# Editing a minibinder against an N4 Gp49/Sf6 gene 66 family phage protein

A tryptophan on a helix marked this site, beside a strand carrying a valine, a glycine, two glutamates and a tyrosine. The target was a phage protein of the N4 Gp49/phage Sf6 gene 66 family from Sinirhodobacter huangdaonensis, and the binder was a 63-residue minibinder. All structures and binding outcomes here were computed, not measured.

Target sequence: MLEAAAQDGSLREIWLDIDRVRINDEQDIEAEIKGKGLTAARITPNMIDAEIVGEEYHVFPGSSLTICCLTLKNGFTVTGESACASPGNFDAEIGRKIAWGNAREKIWPLMGFRLRDQLSA

Starting binder: GKIKEYKYRGYNITVYKQRNSVLVKVLDEDDDFVFREPYQYQPSEEELEEILEEVEEKIDELQ

Each variant was made from the template, meaning the best design up to that point, and compared with it. Residues belong to the binder unless marked as the target's.

## Q18E and R36N

Gln18 lay against target Glu56, while Arg36 formed a salt bridge with target Glu55 and rested on target Trp100. The variant was predicted to bind more loosely than the template and was dropped. Its placement was uncertain, but adding a negative charge and removing a positive one plausibly suited this acidic strand poorly.

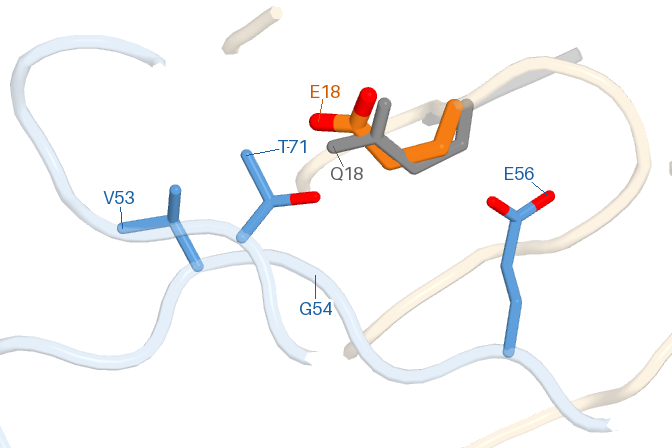
Q18E near target Val53, Gly54, Glu56 and Thr71, with the old side chain gray, the new one orange and target residues blue. In every panel, a dashed line is a polar contact in that particular model; the text counts only contacts that most of the models share.

## F33Y and R36L

Phe33, in a loop, touched target Asp49, and Arg36 paired with target Glu55. Together the edits were a large predicted loss for binding. No dependable complex emerged. Leucine could not have kept the salt bridge, although the added tyrosine hydroxyl may also have mattered.

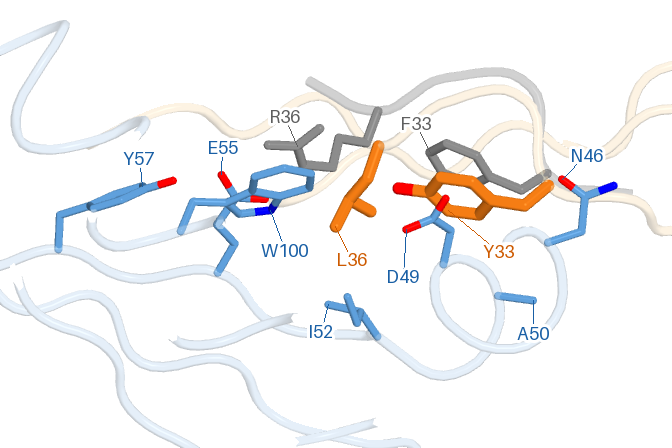
F33Y and R36L overlaid on the template's pose, near target Asp49, Glu55 and Trp100.

## L23E and F33Y

Leu23 covered target Ile52, Val53 and Gly54, and Phe33 met target Asp49. Set against the template, the variant's computed binding was far inferior. Its contacts could not be established, but pressing a carboxylate onto a nonpolar patch probably carried a cost for shedding water.

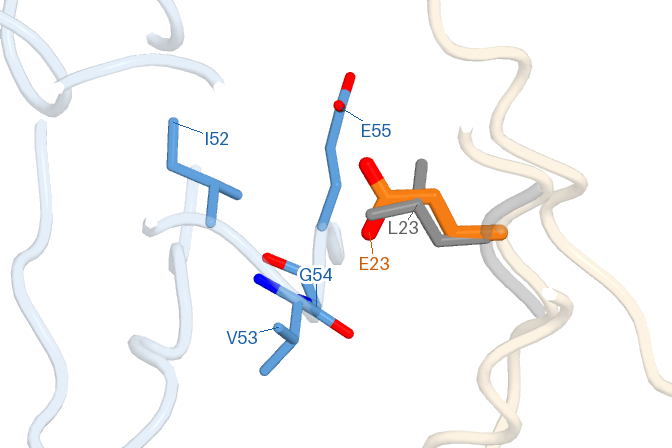
L23E overlaid on the template's pose, near target Ile52, Val53 and Gly54.

## Y16M and S21R

Tyr16 rested on target Val53, and Ser21 hydrogen-bonded to target Glu56. The edits yielded a binder expected to grip much less firmly, with no settled position. Losing the aromatic ring or crowding the serine's place may have outweighed any attraction between arginine and glutamate.

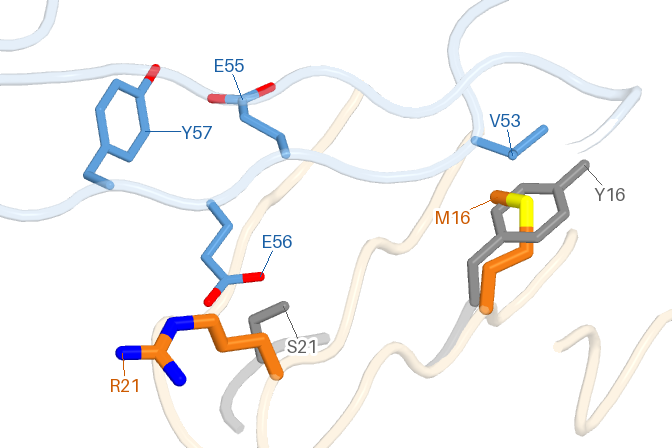
Y16M and S21R near target Val53, Glu55, Glu56 and Tyr57.

## R19H and L23A

Arg19 had no lasting partner, whereas Leu23 sat over target Ile52 through Gly54. This variant probably bound much worse, by prediction, and its geometry was unresolved. Alanine likely left the nonpolar patch uncovered, though the histidine's share was not separated.

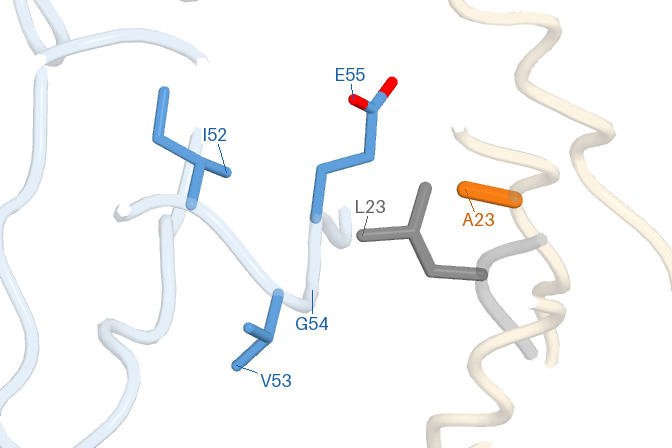
L23A near target Ile52, Val53 and Gly54.

## L23I and R36Q

Leu23 lay on the target strand around Val53, and Arg36 reached target Glu55 and Trp100. Modelled binding was far looser than the template's, without a reliable arrangement. Glutamine lacks the charge for a salt bridge, and isoleucine branches closer to the backbone than leucine; either could have hurt.

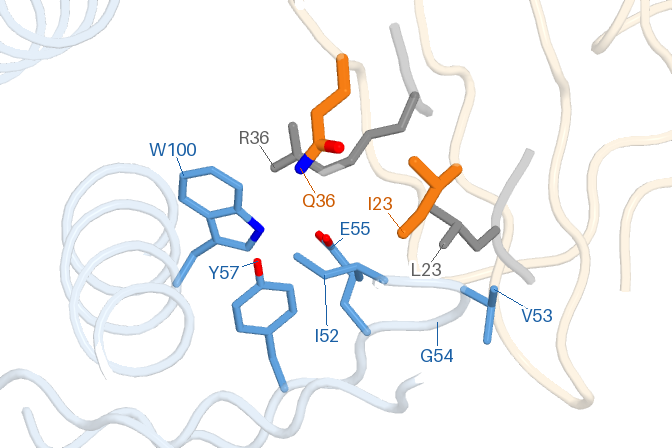
L23I and R36Q overlaid on the template's pose, near target Val53, Glu55 and Trp100.

## S21H and K25V

Ser21 bonded to target Glu56, and Lys25 donated hydrogen bonds to the backbone of target Ala50 and Ile52. The pair was a predicted loss for binding.

His21 kept the bond to target Glu56, but Val25 only grazed target Ile52. Arg36 left target Glu55 and Trp100 for target Asp49, and Arg19 gained a salt bridge with target Glu56. The likeliest cost was the lysine's ammonium group, since a valine side chain offers backbone carbonyls no hydrogen bond.

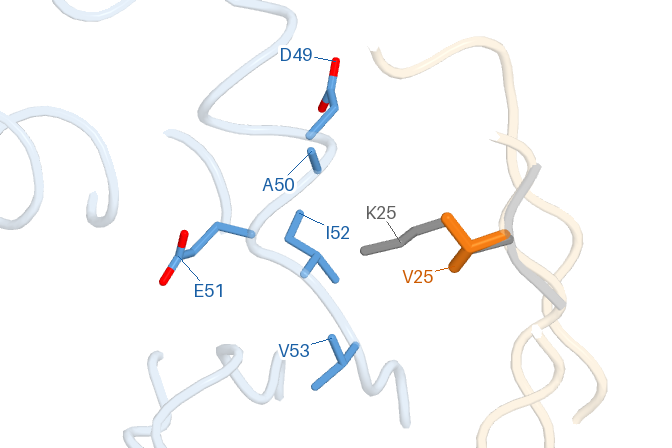
K25V near target Asp49, Ala50 and Ile52.

## Q18M and Q40V

Both glutamines touched target Glu56, and Gln40 also hydrogen-bonded to the backbone of target Glu55 and Tyr57. Against the template, predicted binding was inferior. The variant could not be placed with confidence, but valine's inability to replace those amide hydrogen bonds offered a plausible explanation.

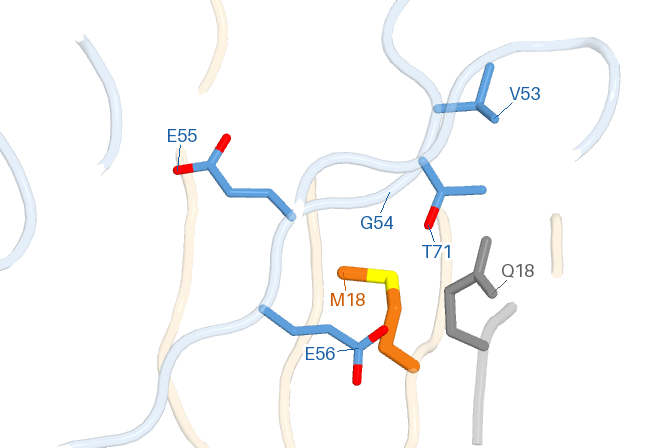
Q18M near target Val53, Glu56 and Thr71.

## Y16K and R36N

Tyr16 covered target Val53, and Arg36 spanned target Glu55 and Trp100. The resulting binder was predicted to hold much less firmly, and its contacts remained uncertain. R36N had fared less badly alongside Q18E, hinting that a charged chain was a poor substitute for the ring at position 16. The starting design remained the template.

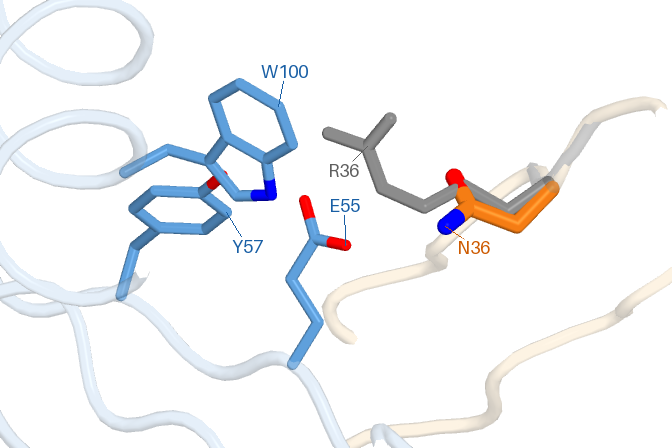
R36N overlaid on the template's pose, near target Glu55, Tyr57 and Trp100.

## K4R and Y16W

Lys4 made no persistent target contact, and Tyr16 leaned on target Val53. The variant probably bound better, according to the prediction, and became the template.

Trp16 stayed on target Val53, and Arg4 found no steady partner. Gln18 now touched target Thr71, while Ser21 lost its bond to target Glu56. The broader indole may have covered the valine more fully, although neither edit was tested alone.

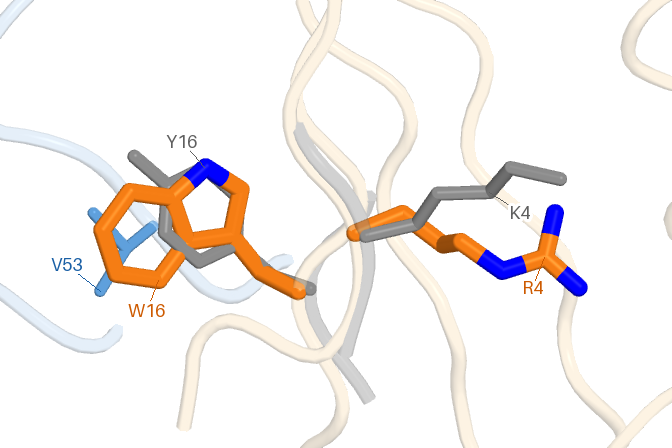
Y16W and K4R, shown with target Val53.

## L23D and D32V

In this template, Leu23 covered target Ile52 through Gly54, and Asp32 rested against target Asn46. The variant was computed to be a looser binder and was set aside.

Asp23 retained target Val53 and Gly54 but lost target Ile52, and Val32 scarcely reached target Asn46. Lys25 lost its bond to target Ile52 and sat near the like charge of target Lys73, while Arg36 no longer lay against target Glu55 and Trp100. A short, charged residue at the centre may have unsettled its neighbours.

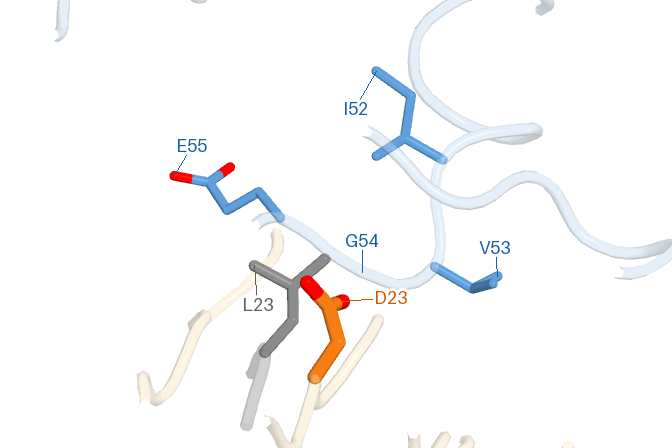
L23D near target Ile52, Val53 and Gly54.

## R19K and K25E

Arg19 formed a salt bridge with target Glu56, and Lys25 bonded to the backbone of target Asp49, Ala50 and Ile52. The edits were a large loss for modelled binding.

Lys19 held no steady contact, and Glu25 only brushed target Ala50 and Ile52. Arg36 again moved to target Asp49, though Ser21 regained its bond. Carbonyls at a helix end favour a positive hydrogen-bond donor, so the charge reversal probably accounted for much of the damage.

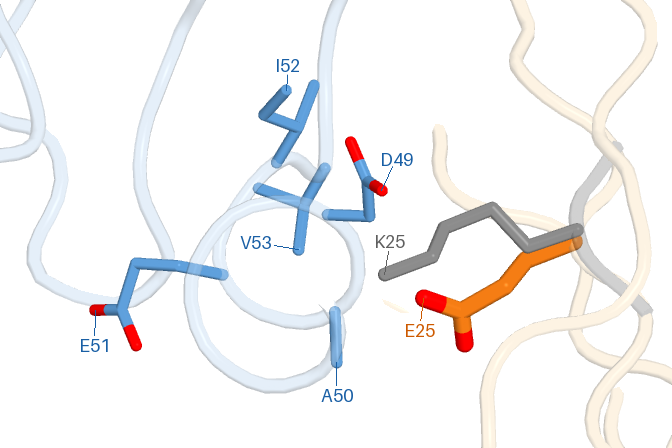
K25E near target Asp49, Ala50 and Ile52.

## F33M and E46K

Phe33 touched target Asp49, while Glu46, on the binder's helix, had no regular target contact. Compared with the template, predicted binding was superior, and both edits were carried forward.

Met33 still lay on target Asp49, and Lys46 remained unengaged. Ser21 recovered its bond to target Glu56, while Lys25 lost that to target Ala50. These contacts did not clearly explain the gain. Methionine's flexibility or a less negative binder facing an acidic site could have helped.

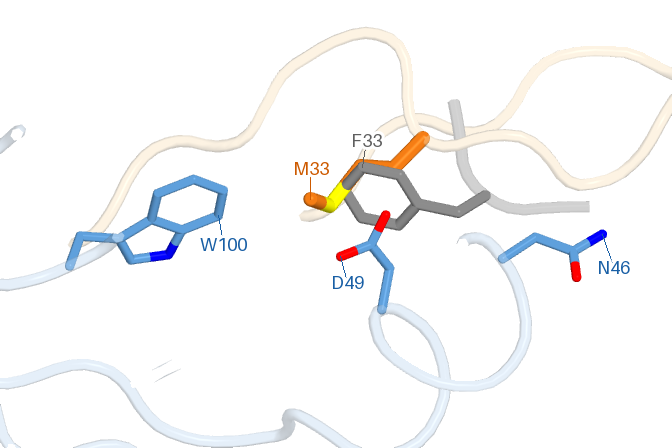
F33M near target Asn46, Asp49 and Trp100.

## L23F and Q40L

Leu23 lay along target Ile52 through Glu55, and Gln40 touched target Glu56 and bonded to the backbone of target Tyr57. The edits gave a binder expected to grip far less firmly, with no trustworthy placement. Phenylalanine may have been too bulky for the centre, and leucine could not supply the glutamine's hydrogen bond.

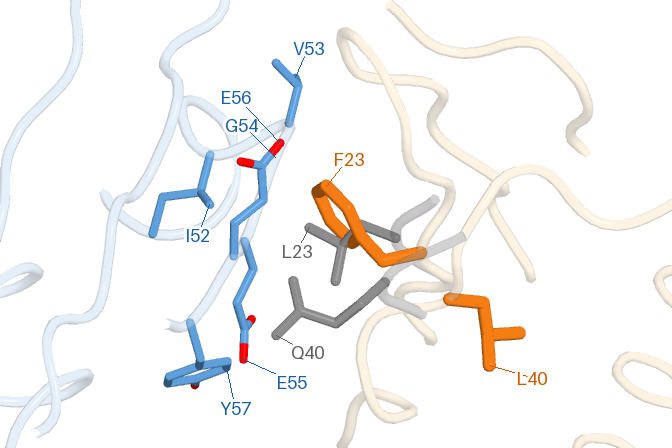
L23F and Q40L overlaid on the template's pose, along target Ile52 through Tyr57.

## P38A and Q40E

Pro38 rested on target Glu55, and Gln40 met target Glu56 and Tyr57. The prediction was that this variant probably bound worse.

Ala38 still touched target Glu55. Glu40 kept a backbone bond to target Tyr57 and gained a salt bridge with target Arg96, but no longer lay against target Glu56. Repulsion from the nearby glutamates, or the loss of proline's rigidity, may have outweighed the new pairing.

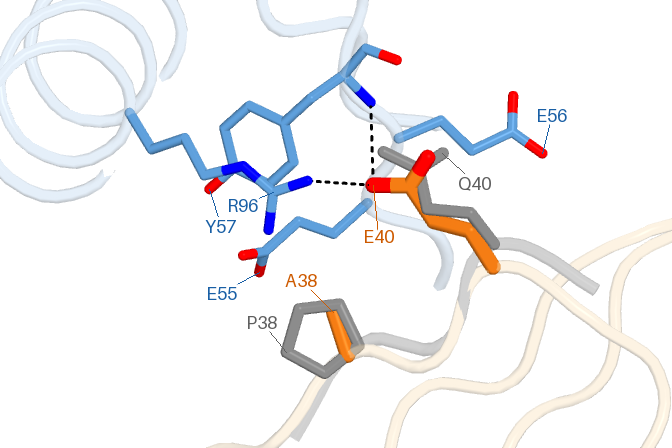
P38A and Q40E near target Glu55, Glu56, Tyr57 and Arg96.

## K25N and P38V

Lys25 bonded to the backbone of target Asp49 and Ile52, and Pro38 contacted target Glu55. Binding was predicted to be much looser than the template's.

Asn25 kept only the bond to target Ile52, and Val38 stayed on target Glu55. Ser21 lost its hold on target Glu56, and Arg36 its close fit against target Glu55, although Asn20, Leu27 and Asp32 gained contacts. Neutral, shorter asparagine seemed an incomplete substitute for lysine, though the valine may have contributed.

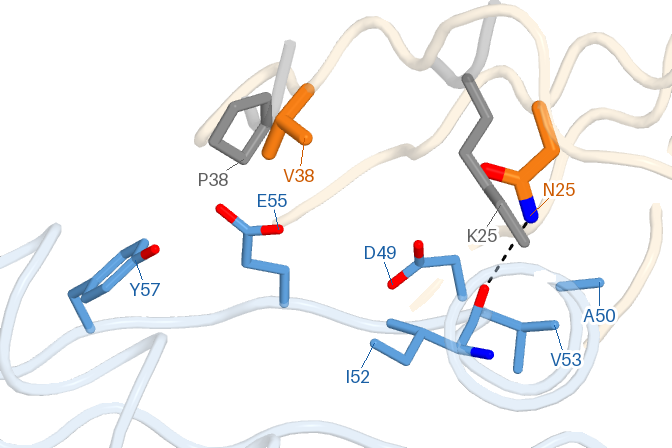
K25N and P38V near target Asp49, Ile52 and Glu55.

## S21L and Q40L

Ser21 hydrogen-bonded to target Glu56, and Gln40 to the backbone of target Tyr57. The two leucines were a large predicted loss, and no clear binding mode was found. Both removed hydrogen-bonding groups, presumably leaving polar target atoms facing hydrocarbon.

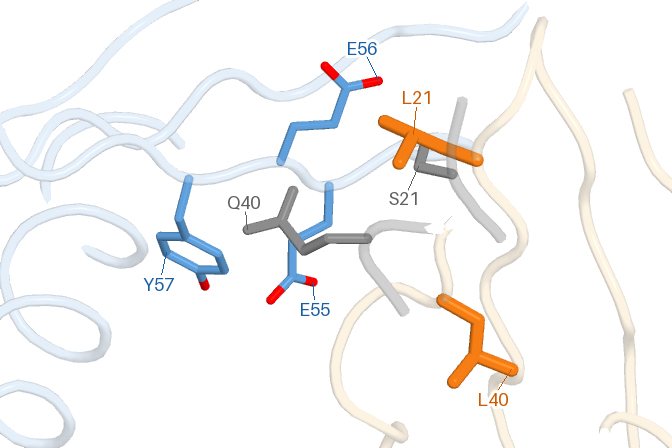
S21L and Q40L overlaid on the template's pose, near target Glu55, Glu56 and Tyr57.

## D30E and D32K

Asp30 and Asp32, both in a loop, only skimmed target Asn46. Set against the template, the variant's computed binding was superior, and it became the new template.

Glu30 hydrogen-bonded to target Asn46 through its own backbone, while Lys32 lightly touched target Gln27 and Asn46. The benefit may have come from a better-seated loop or from reduced negative charge; the two edits were not separated.

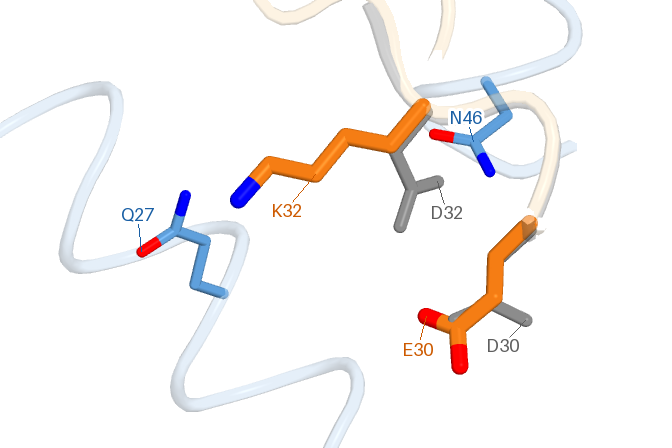
D30E and D32K near target Gln27 and Asn46.

## W16Y and M33F

These edits restored the starting residues where Trp16 met target Val53 and Met33 met target Asp49. By prediction, the variant probably bound much worse, and the template stood.

Tyr16 and Phe33 kept those partners, and Phe33 gained a backbone bond to target Asn46 as Glu30 lost its own. Gln18 lost its bond to the backbone of target Val53 and its contact with target Thr71. Because Arg4 and Lys46 remained, the result suggested that Trp16, Met33 or both mattered in their own right.

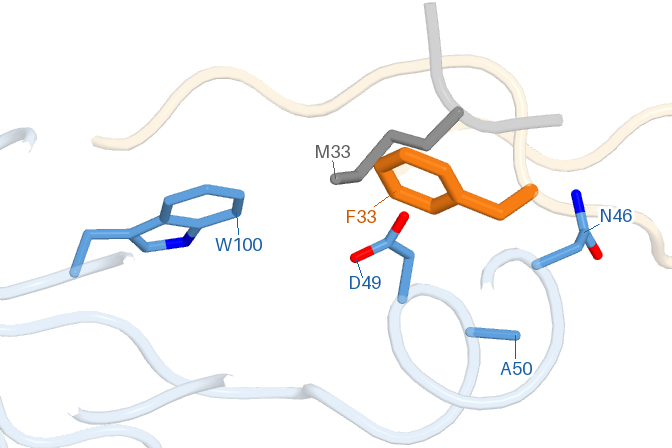
M33F near target Asn46, Asp49, Ala50 and Trp100.

## K4R, Y16W, D30E, D32K, F33M and E46K together

The best design overall carried these six edits. It was predicted to bind far better than the start, with a confidently modelled interface.

Final binder: GKIREYKYRGYNITVWKQRNSVLVKVLDEEDKMVFREPYQYQPSEKELEEILEEVEEKIDELQ

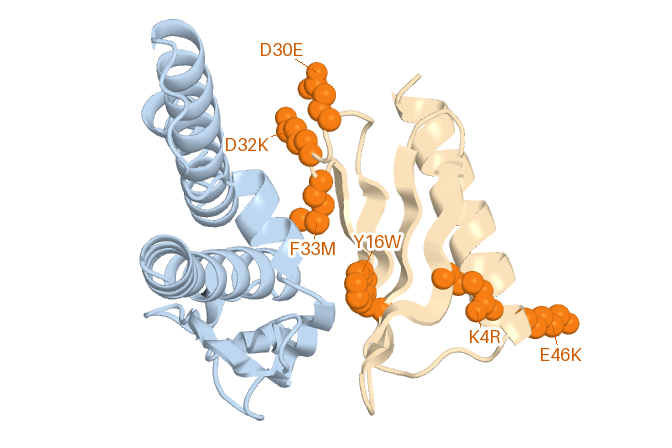
The whole final complex, with the target pale blue, the binder pale orange and side chains that differ from the start as orange spheres.

## What the target wanted from a binder

The predictions favoured a nonpolar centre surrounded by hydrogen-bond donors and positive charge, although paired edits left individual contributions inferred. Leu23 covered target Ile52 through Glu55, with the large ring of Trp16 on target Val53. Lys25 supplied a long, positive donor to the backbone of target Asp49, Ala50 and Ile52. Arg36 paired with target Glu55 while lying on target Trp100, and Pro38 also met that glutamate.

Neutral polar side chains suited the remaining strand contacts: Gln18 at the backbone of target Val53, Ser21 at target Glu56, and Gln40 at the backbone of target Glu55 and Tyr57. Beside target Asn46 and Asp49, the favoured loop carried Glu30, Lys32 and the flexible Met33.

The predictions disfavoured every variant that replaced Leu23, whether with a smaller, larger, differently branched or acidic residue, and every variant that gave up Lys25 or Arg36. They also went against variants with new acids at positions 18 or 40, nonpolar residues at 18, 21 or 40, or no aromatic ring at 16.